# Minibinder design against the biotin/lipoyl-binding carrier protein of an Acidimicrobiales bacterium

Target sequence: MRQQAAIQSPQRAGGSSSAHSRGGAAAARLALRRPFAPGPSRRDNVLDVRAELTATVWKVVAEVGTAVAAGDDLLILESMKMEIPVTAPESGTLAEMHVAEGDSVAEGDVLAVVATS

Starting binder sequence: MRNLSRRERRFYRRLRLLKRLMNRLFKMFKESEDEEEREEILRVMETLIRMLYRMSGMDLGDFERLFFENIKPEDEESAEILREAWERFIRRQQ

Computed backbone of the complex, before any changes:
């Protein structure tokens, strides 16, 4: 079901469950550089959830004040006539929703804020 | 078949959705004559891969193997498109 060896050498520790890979070589760690394009950002137990592309907000799924698990849909964007879910990057509580259905968003815009524990 | 946790079931449901979206994006890419549109399609593909990766909680190597075992383009052109989107995703992880 789930499986596979990593390919690259690690540059910094932070590995997780991959130690039991059956595929042979130890998992490689990529050296992570600060991304140029926005993604979720963390500060003081909150995560800003940012738009990663220009889109229209089609549906707001999660309700402010509710618990969310990593991977839960927060809202759905529309781009190129495709419905693109925006998901919680980590478990926590949906603290803020900055957009409403029908809003246009641009890459980098904060869409929601997840309070993490 | 072993029992899947609630988290694993949610992940695999999202993976199936992503497969459907990718197949539509491959078709749109192949039918597009507009370079700007093709670039946007690649950006959407990259974004979908990144969202799934974050949901997986896996290290990158394990995710890569799982991803390519489950997302199987129907032809070589689609495979090339997917590889380009994957390479963009990888560059943004560095």

All structures and binding effects here are predictions, not measurements, and may be mistaken.

## Round 1: arginine 24 to phenylalanine, arginine 54 to tyrosine, arginine 65 to leucine

The binder's Arg24, in helix 1, rests against the target's Met82. Its Arg54, in helix 2, meets the target's Pro40 and forms a salt bridge with Glu52, while Arg65 has no stable partner.

The combination is computed to be unfavorable, and the starting design remains the current lead. The variant cannot be placed reliably. Losing the charge pair with Glu52 may contribute.

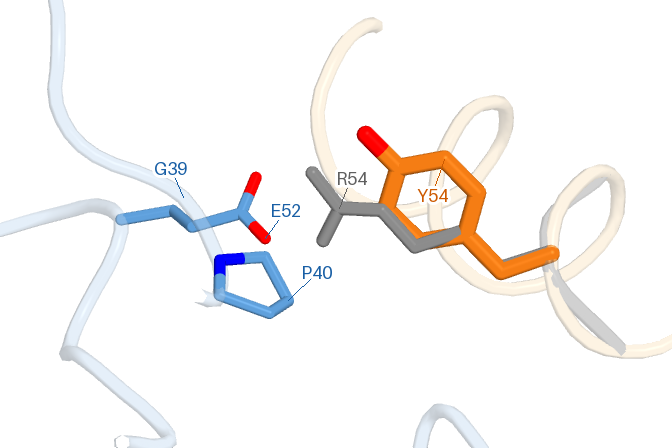
Arginine 54 to tyrosine on the earlier pose near target Gly39, Pro40 and Glu52, with the old side chain gray, the new orange and the target blue. Throughout, dashed lines are the polar contacts of just the one model drawn; only those that persist from model to model count as bonds in the text.

## Round 2: arginine 14 to tryptophan, arginine 92 to methionine, glutamine 94 to glutamate

In helix 1, Arg14 pairs with the target's Asp73 and leans on Pro85. Arg92 touches the target's Ala37, and Gln94 is free.

The effect is computed to be neutral, so the lead stands. Trp14 keeps only the Pro85 contact, and Met92 and Glu94 engage nothing. As the binder shifts, Leu48 reaches the target's Ile84 and Arg24 leaves Met82, so gains may offset losses.

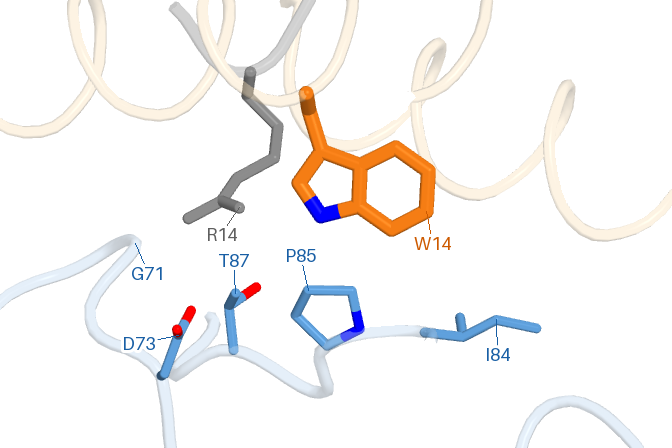
Arginine 14 to tryptophan near target Asp73, Ile84 and Pro85.

## Round 3: methionine 1 to tyrosine, methionine 55 to leucine

The binder's Met1 has no lasting contact, and Met55, in helix 2, only grazes the target's Gly71.

These substitutions are computed to make little difference and are not kept. The pose moves, but neither new residue holds the target, suggesting that little is at stake here.

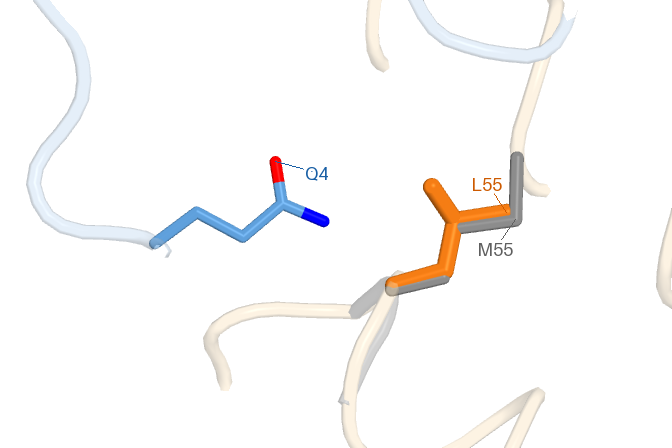
Methionine 55 to leucine near target Gln4, with the old binder on the new pose.

## Round 4: arginine 10 to histidine, tyrosine 12 to valine, glutamate 37 to aspartate, arginine 54 to glutamine

Arg10, in helix 1, hydrogen-bonds to the target's Ala70 backbone and pairs with Asp72. Glu37, in helix 2, lies against the target's Met80, Arg54 pairs with Glu52, and Tyr12 is uninvolved.

This set is computed to be unfavorable and is dropped. No dependable pose emerges. Removing positive charge opposite both Asp72 and Glu52 is a plausible cause.

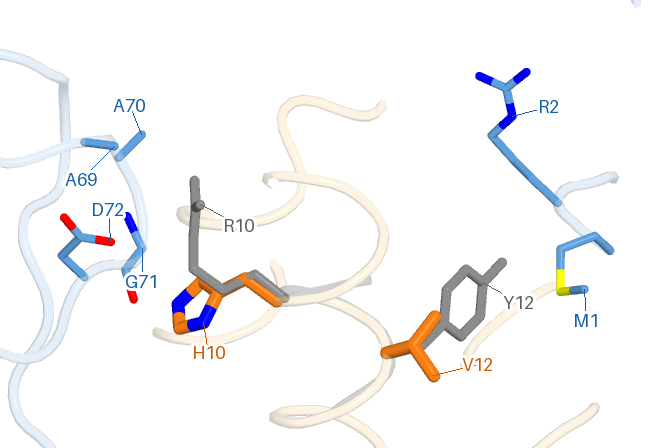
Arginine 10 to histidine and tyrosine 12 to valine on the earlier pose, near target Ala70, Gly71 and Asp72.

## Round 5: leucine 48 to glutamate, aspartate 62 to glutamine

Leu48, in helix 2, brushes the target's Ile84, while Asp62, in helix 3, has no partner.

The pair is computed to be unfavorable, leaving the lead unchanged. Its placement is uncertain, perhaps because a carboxylate is costly to bury beside the nonpolar Ile84 and Pro85.

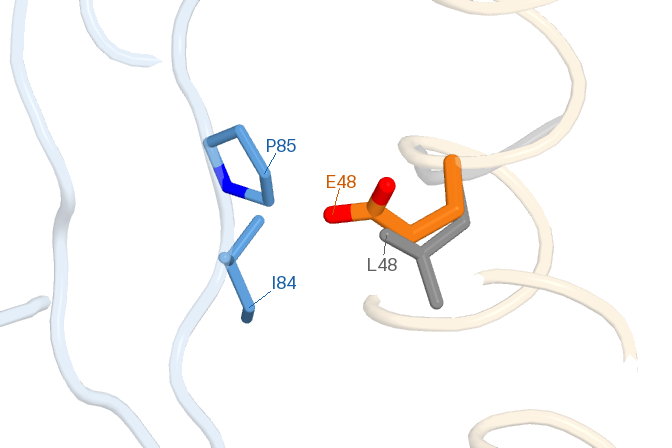
Leucine 48 to glutamate on the earlier pose, near target Ile84 and Pro85.

## Round 6: arginine 14 to histidine, methionine 55 to asparagine, leucine 66 to valine

Arg14 contacts the target's Asp73 and Pro85, Met55 skims Gly71, and Leu66 sits outside the interface.

The result is computed to be neutral, and the lead stays. In a shifted pose, His14 hydrogen-bonds to Asp73 and Asn55 to the target's Thr87. Position 14 again seems able to do without its salt bridge.

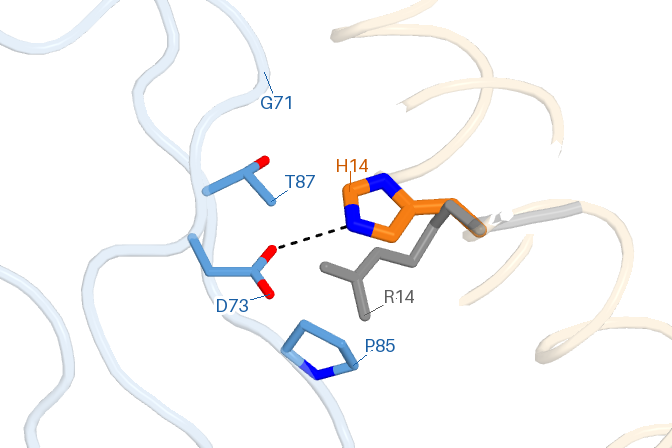
Arginine 14 to histidine near target Asp73 and Pro85, with the old binder on the new pose.

## Round 7: arginine 24 to valine, arginine 92 to phenylalanine

Arg24 lies along the target's Met82, and Arg92, in helix 4, touches Ala37.

Together the substitutions are computed to be unfavorable and are discarded. No trustworthy pose is found. Valine is short and a poor helix former, so it may fail to replace arginine's long stem against Met82, though Phe92 could also matter.

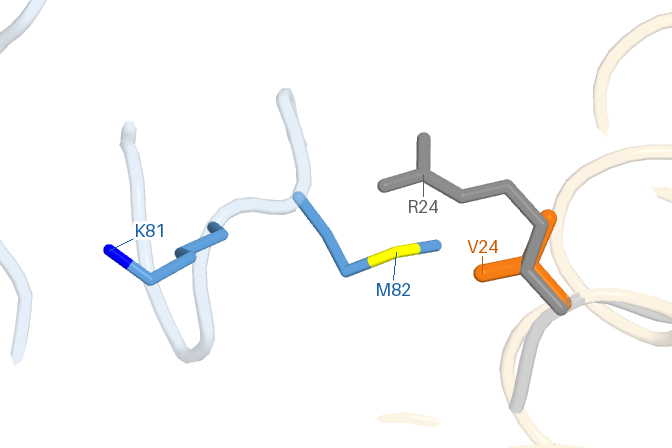
Arginine 24 to valine on the earlier pose, near target Lys81 and Met82.

## Round 8: leucine 48 to phenylalanine, arginine 54 to lysine

Leu48 just reaches the target's Ile84, and Arg54 contacts Pro40 and Glu52.

Computed binding is essentially unchanged, so the lead holds. The binder shifts, and Phe48 covers Ile84 and Pro85. Lys54 loses Pro40 but keeps the Glu52 salt bridge, suggesting that charge is what counts at this position.

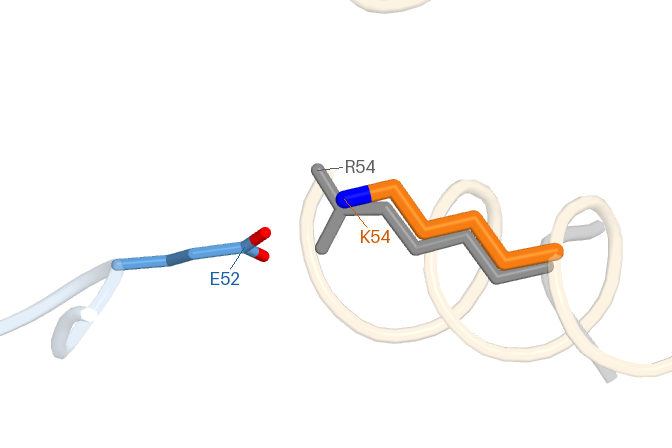
Arginine 54 to lysine near target Glu52, with the old binder on the new pose.

## Round 9: leucine 21 to isoleucine, threonine 47 to lysine, aspartate 59 to leucine, glutamate 64 to leucine

Leu21, in helix 1, presses on the target's Met82, and Thr47, in helix 2, on Glu52. Asp59 and Glu64 have no steady partners.

The variant is computed to be unfavorable and is set aside. Its pose is unreliable, so contacts cannot explain the result. Isoleucine's branching may fit Met82 less well than leucine does.

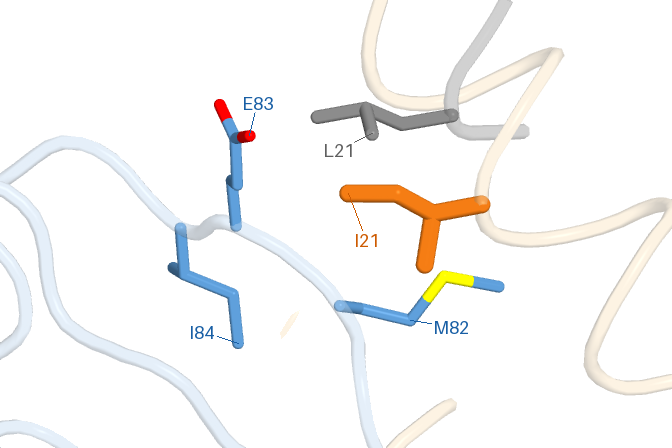
Leucine 21 to isoleucine near target Met82, Glu83 and Ile84.

## Round 10: threonine 47 to tyrosine, arginine 50 to asparagine

Both helix 2 residues face the target's Glu52, Thr47 through packing and Arg50 through a salt bridge.

This pair is computed to be strongly favorable and becomes the current lead. In an adjusted pose, Tyr47 spans the target's Glu52, Leu53 and Ile84 and hydrogen-bonds to the Pro85 backbone, while Asn50 hardly reaches Glu52. The broad ring and its hydroxyl probably outweigh the lost salt bridge, although neither substitution is tested alone.

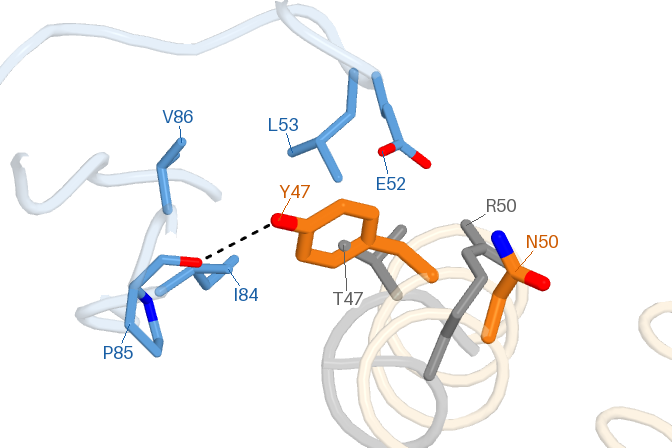
Threonine 47 to tyrosine and arginine 50 to asparagine near target Glu52, Leu53, Ile84 and Pro85.

## Round 11: glutamate 8 to arginine, arginine 24 to glutamate

Glu8 makes no stable contact, while Arg24 still rests on the target's Met82.

The charge swap is computed to be unfavorable, and the round 10 lead remains. Arg8 is free, Glu24 still touches Met82, and a shift brings the binder's Arg14 onto Pro85. These contacts do not explain the decline, though negative charge may suit this rather acidic surface poorly.

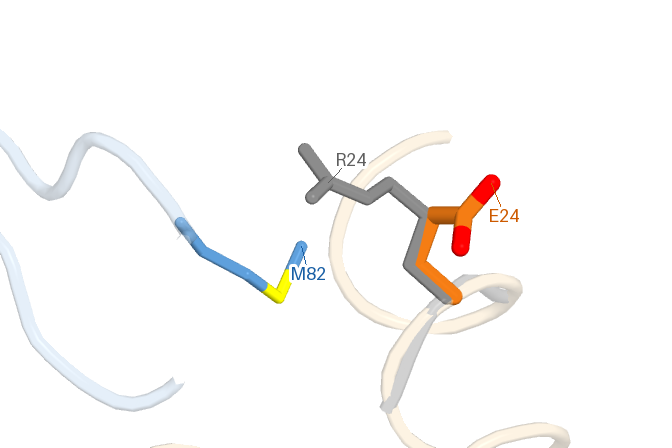
Arginine 24 to glutamate near target Met82, with the old binder on the new pose.

## Round 12: leucine 21 to asparagine, arginine 24 to glutamate, methionine 55 to aspartate

Leu21 and Arg24 both cover the target's Met82, and Met55 now sits against Gly71.

The outcome is computed to be unfavorable, so nothing carries forward. Asn21 keeps Met82, Glu24 loses it, and Asp55 hydrogen-bonds to the target's Thr87. As the binder shifts, Leu48 gains Ile84, but Val44 leaves it and Glu37 leaves Met80. Thinner nonpolar cover for the target's methionines is a likely cost.

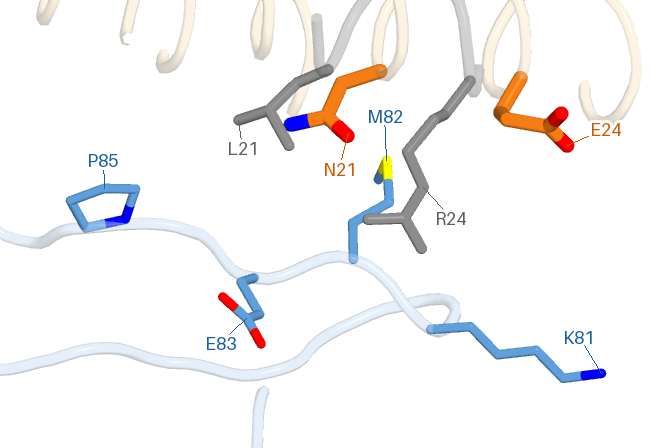
Leucine 21 to asparagine and arginine 24 to glutamate near target Lys81, Met82 and Glu83.

## Round 13: methionine 51 to valine, leucine 66 to tyrosine, glutamate 69 to aspartate

Met51, in helix 2, lies on the target's Pro85. Leu66 and Glu69, in helix 3, do not engage the target.

These changes are computed to be unfavorable and are not adopted. Val51 only skims the target's Pro85 and Thr87, probably for lack of reach. The pose shifts, bringing Arg14 onto Pro85 but breaking Arg10's hydrogen bond to Ala70.

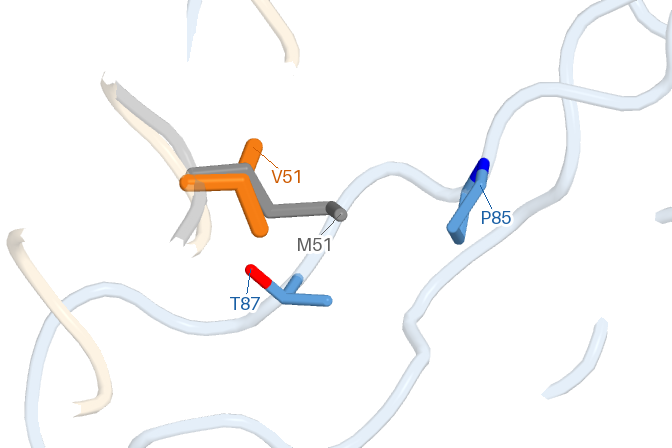
Methionine 51 to valine near target Pro85 and Thr87, with the old binder on the new pose.

## Round 14: arginine 24 to glutamate, glutamate 40 to methionine, leucine 48 to phenylalanine

Arg24 touches the target's Met82, Glu40 in helix 2 touches Met80, and Leu48 grazes Ile84.

The combination is computed to be strongly unfavorable, and the lead is retained. No credible pose appears. Glu24 is again suspect, and Phe48, tolerated beside Thr47, might crowd Tyr47.

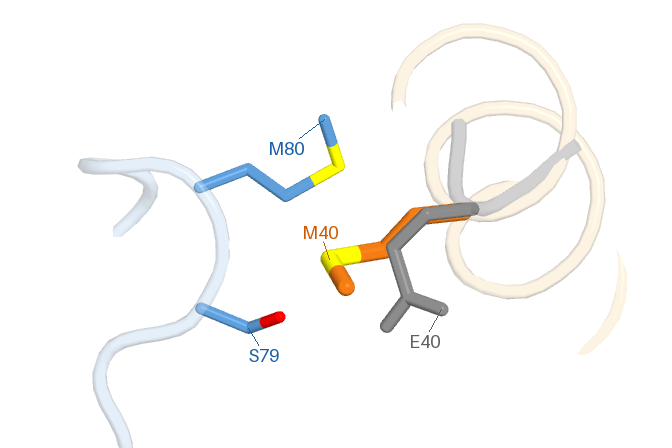
Glutamate 40 to methionine on the earlier pose, near target Ser79 and Met80.

## Round 15: arginine 10 to asparagine, arginine 24 to glutamate, tyrosine 47 to threonine

Arg10 holds the target's Ala70 and Asp72, Arg24 meets Met82, and Tyr47 contacts Glu52, Leu53, Ile84 and Pro85.

This variant is computed to be strongly unfavorable and is dropped. It docks differently, with Asn10 bonding to the Ala70 backbone and touching Gly71, Glu24 disengaged, and Thr47 reaching only Glu52. Losing contact with both Met82 and Leu53 may contribute.

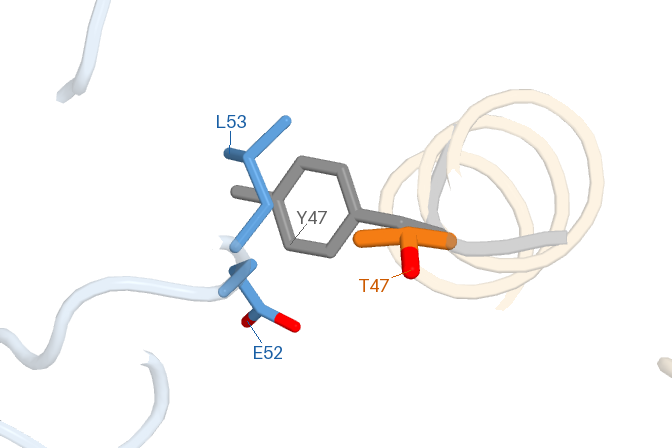
Tyrosine 47 to threonine near target Glu52 and Leu53, with the old binder on the new pose.

## Round 16: methionine 51 to tyrosine, methionine 55 to isoleucine

Met51 rests on the target's Pro85 and Met55 on Gly71.

Replacing both is computed to be strongly unfavorable, so both methionines stay. Tyr51 contacts Pro85 and Thr87, Ile55 scarcely reaches Gly71 and Thr87, and the shifted binder's Val44 loses Ile84. These stiffer side chains may adapt less well to the surface than flexible methionine.

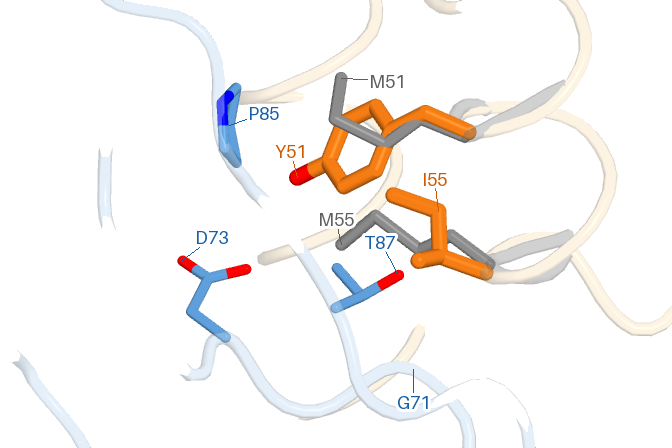
Methionine 51 to tyrosine and methionine 55 to isoleucine near target Gly71, Pro85 and Thr87, with the old binder on the new pose.

## Round 17: arginine 10 to asparagine, isoleucine 41 to methionine, arginine 43 to serine, asparagine 50 to arginine

Arg10 engages the target's Ala70 and Asp72. In helix 2, Ile41 touches the target's Met80, Arg43 pairs with Glu107, and Asn50 brushes Glu52.

The set is computed to be favorable and takes over as the current lead. Asn10 hydrogen-bonds to Asp72 and the Ala70 backbone while touching Gly71. Met41 keeps Met80, Ser43 gives up Glu107, Arg50 restores the Glu52 salt bridge, and a shift brings Arg14 onto Pro85. The restored bridge and the amide's fit to the loop may both help.

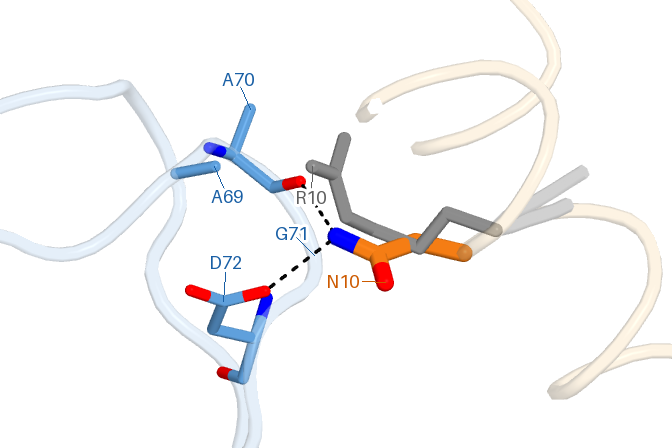
Arginine 10 to asparagine near target Ala70, Gly71 and Asp72, with the old binder on the new pose.

## Round 18: glutamate 37 to arginine, arginine 54 to alanine

Glu37 lies against the target's Met80, and Arg54 pairs with Glu52.

The pair is computed to be unfavorable, leaving the round 17 lead in place. Neither replacement holds the target. With the shift, Arg24 gains a hydrogen bond to the target's Lys81 backbone, but Val44 loses Ile84. The result fits a preference for positive charge at position 54.

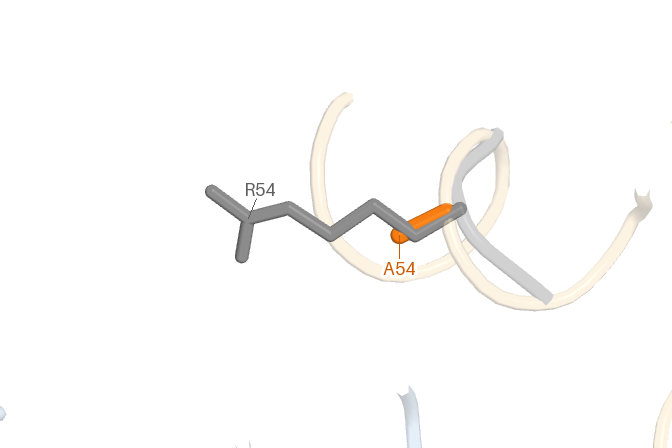
Arginine 54 to alanine, with the old binder on the new pose and no target residue close enough to draw.

## Round 19: arginine 14 to asparagine, methionine 28 to arginine, tyrosine 47 to valine

Arg14 contacts the target's Gly71 backbone, Asp73 and Pro85. Met28, in helix 1, covers the target's Met80 and Met82, and Tyr47 spans Glu52, Leu53, Ile84 and Pro85.

These substitutions are computed to be favorable and are carried forward. Asn14 keeps the Gly71 hydrogen bond, Arg28 bonds to the Met80 backbone, and Val47 retains Glu52 and Leu53. The pose shifts, bringing the binder's Arg13 to the Gly71 backbone and taking Glu37 off Met80. New backbone hydrogen bonds may compensate for lost packing, and tyrosine is evidently not essential.

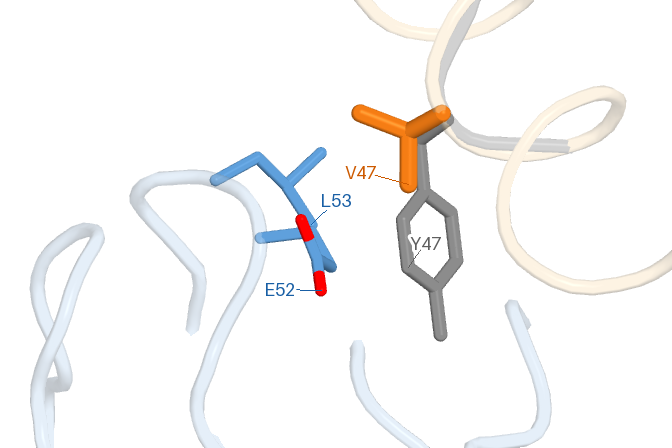
Tyrosine 47 to valine near target Glu52 and Leu53, with the old binder on the new pose.

## The final design

Round 19 gives the best design overall: MRNLSRRERNFYRNLRLLKRLMNRLFKRFKESEDEEEREEMLSVMEVLIRMLYRMSGMDLGDFERLFFENIKPEDEESAEILREAWERFIRRQQ

It differs from the start at Asn10, Asn14, Arg28, Met41, Ser43 and Val47. It is computed to be much more favorable, with a confidently predicted interface.

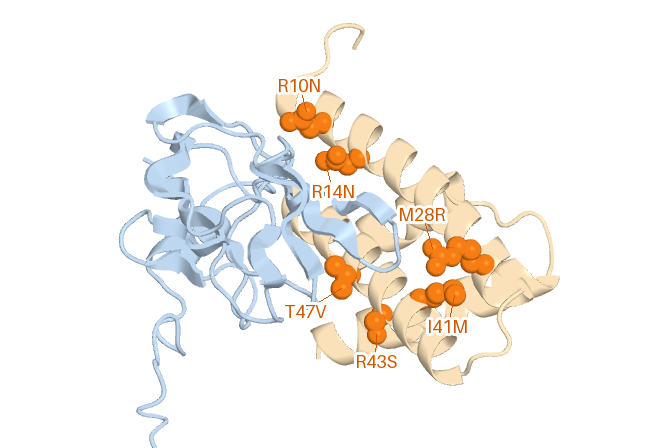
The final complex, with the target pale blue, the binder pale orange and side chains that differ from the start as orange spheres.

## What this target wants from a binder

Along the target's loop from Ala69 to Asp73, the predictions favor hydrogen-bond donors backed by positive charge. The binder's Asn10, Arg13 and Asn14 bond to the loop's backbone, while Arg6 and Arg13 pair with Asp72 and Asp73.

Over the target's Met80, Met82 and Pro85, they favor side chains with substantial nonpolar surface: Leu17, Leu21, Leu25, Met41 and the stems of Arg24 and Glu40. Arg28 adds a bond to the Met80 backbone.

At the target's Glu52, they favor positive charge at binder positions 50 and 54, beside a residue at 47 that also reaches Leu53, as valine and tyrosine do. The binder's Arg92 pairs with the target's Glu107.

The predictions argue against replacing Arg24, especially with glutamate, removing the charge at 54, putting an acid at 48, or replacing Leu21 or Met51. Every substitution is tested in combination, so these preferences for single positions remain inferences.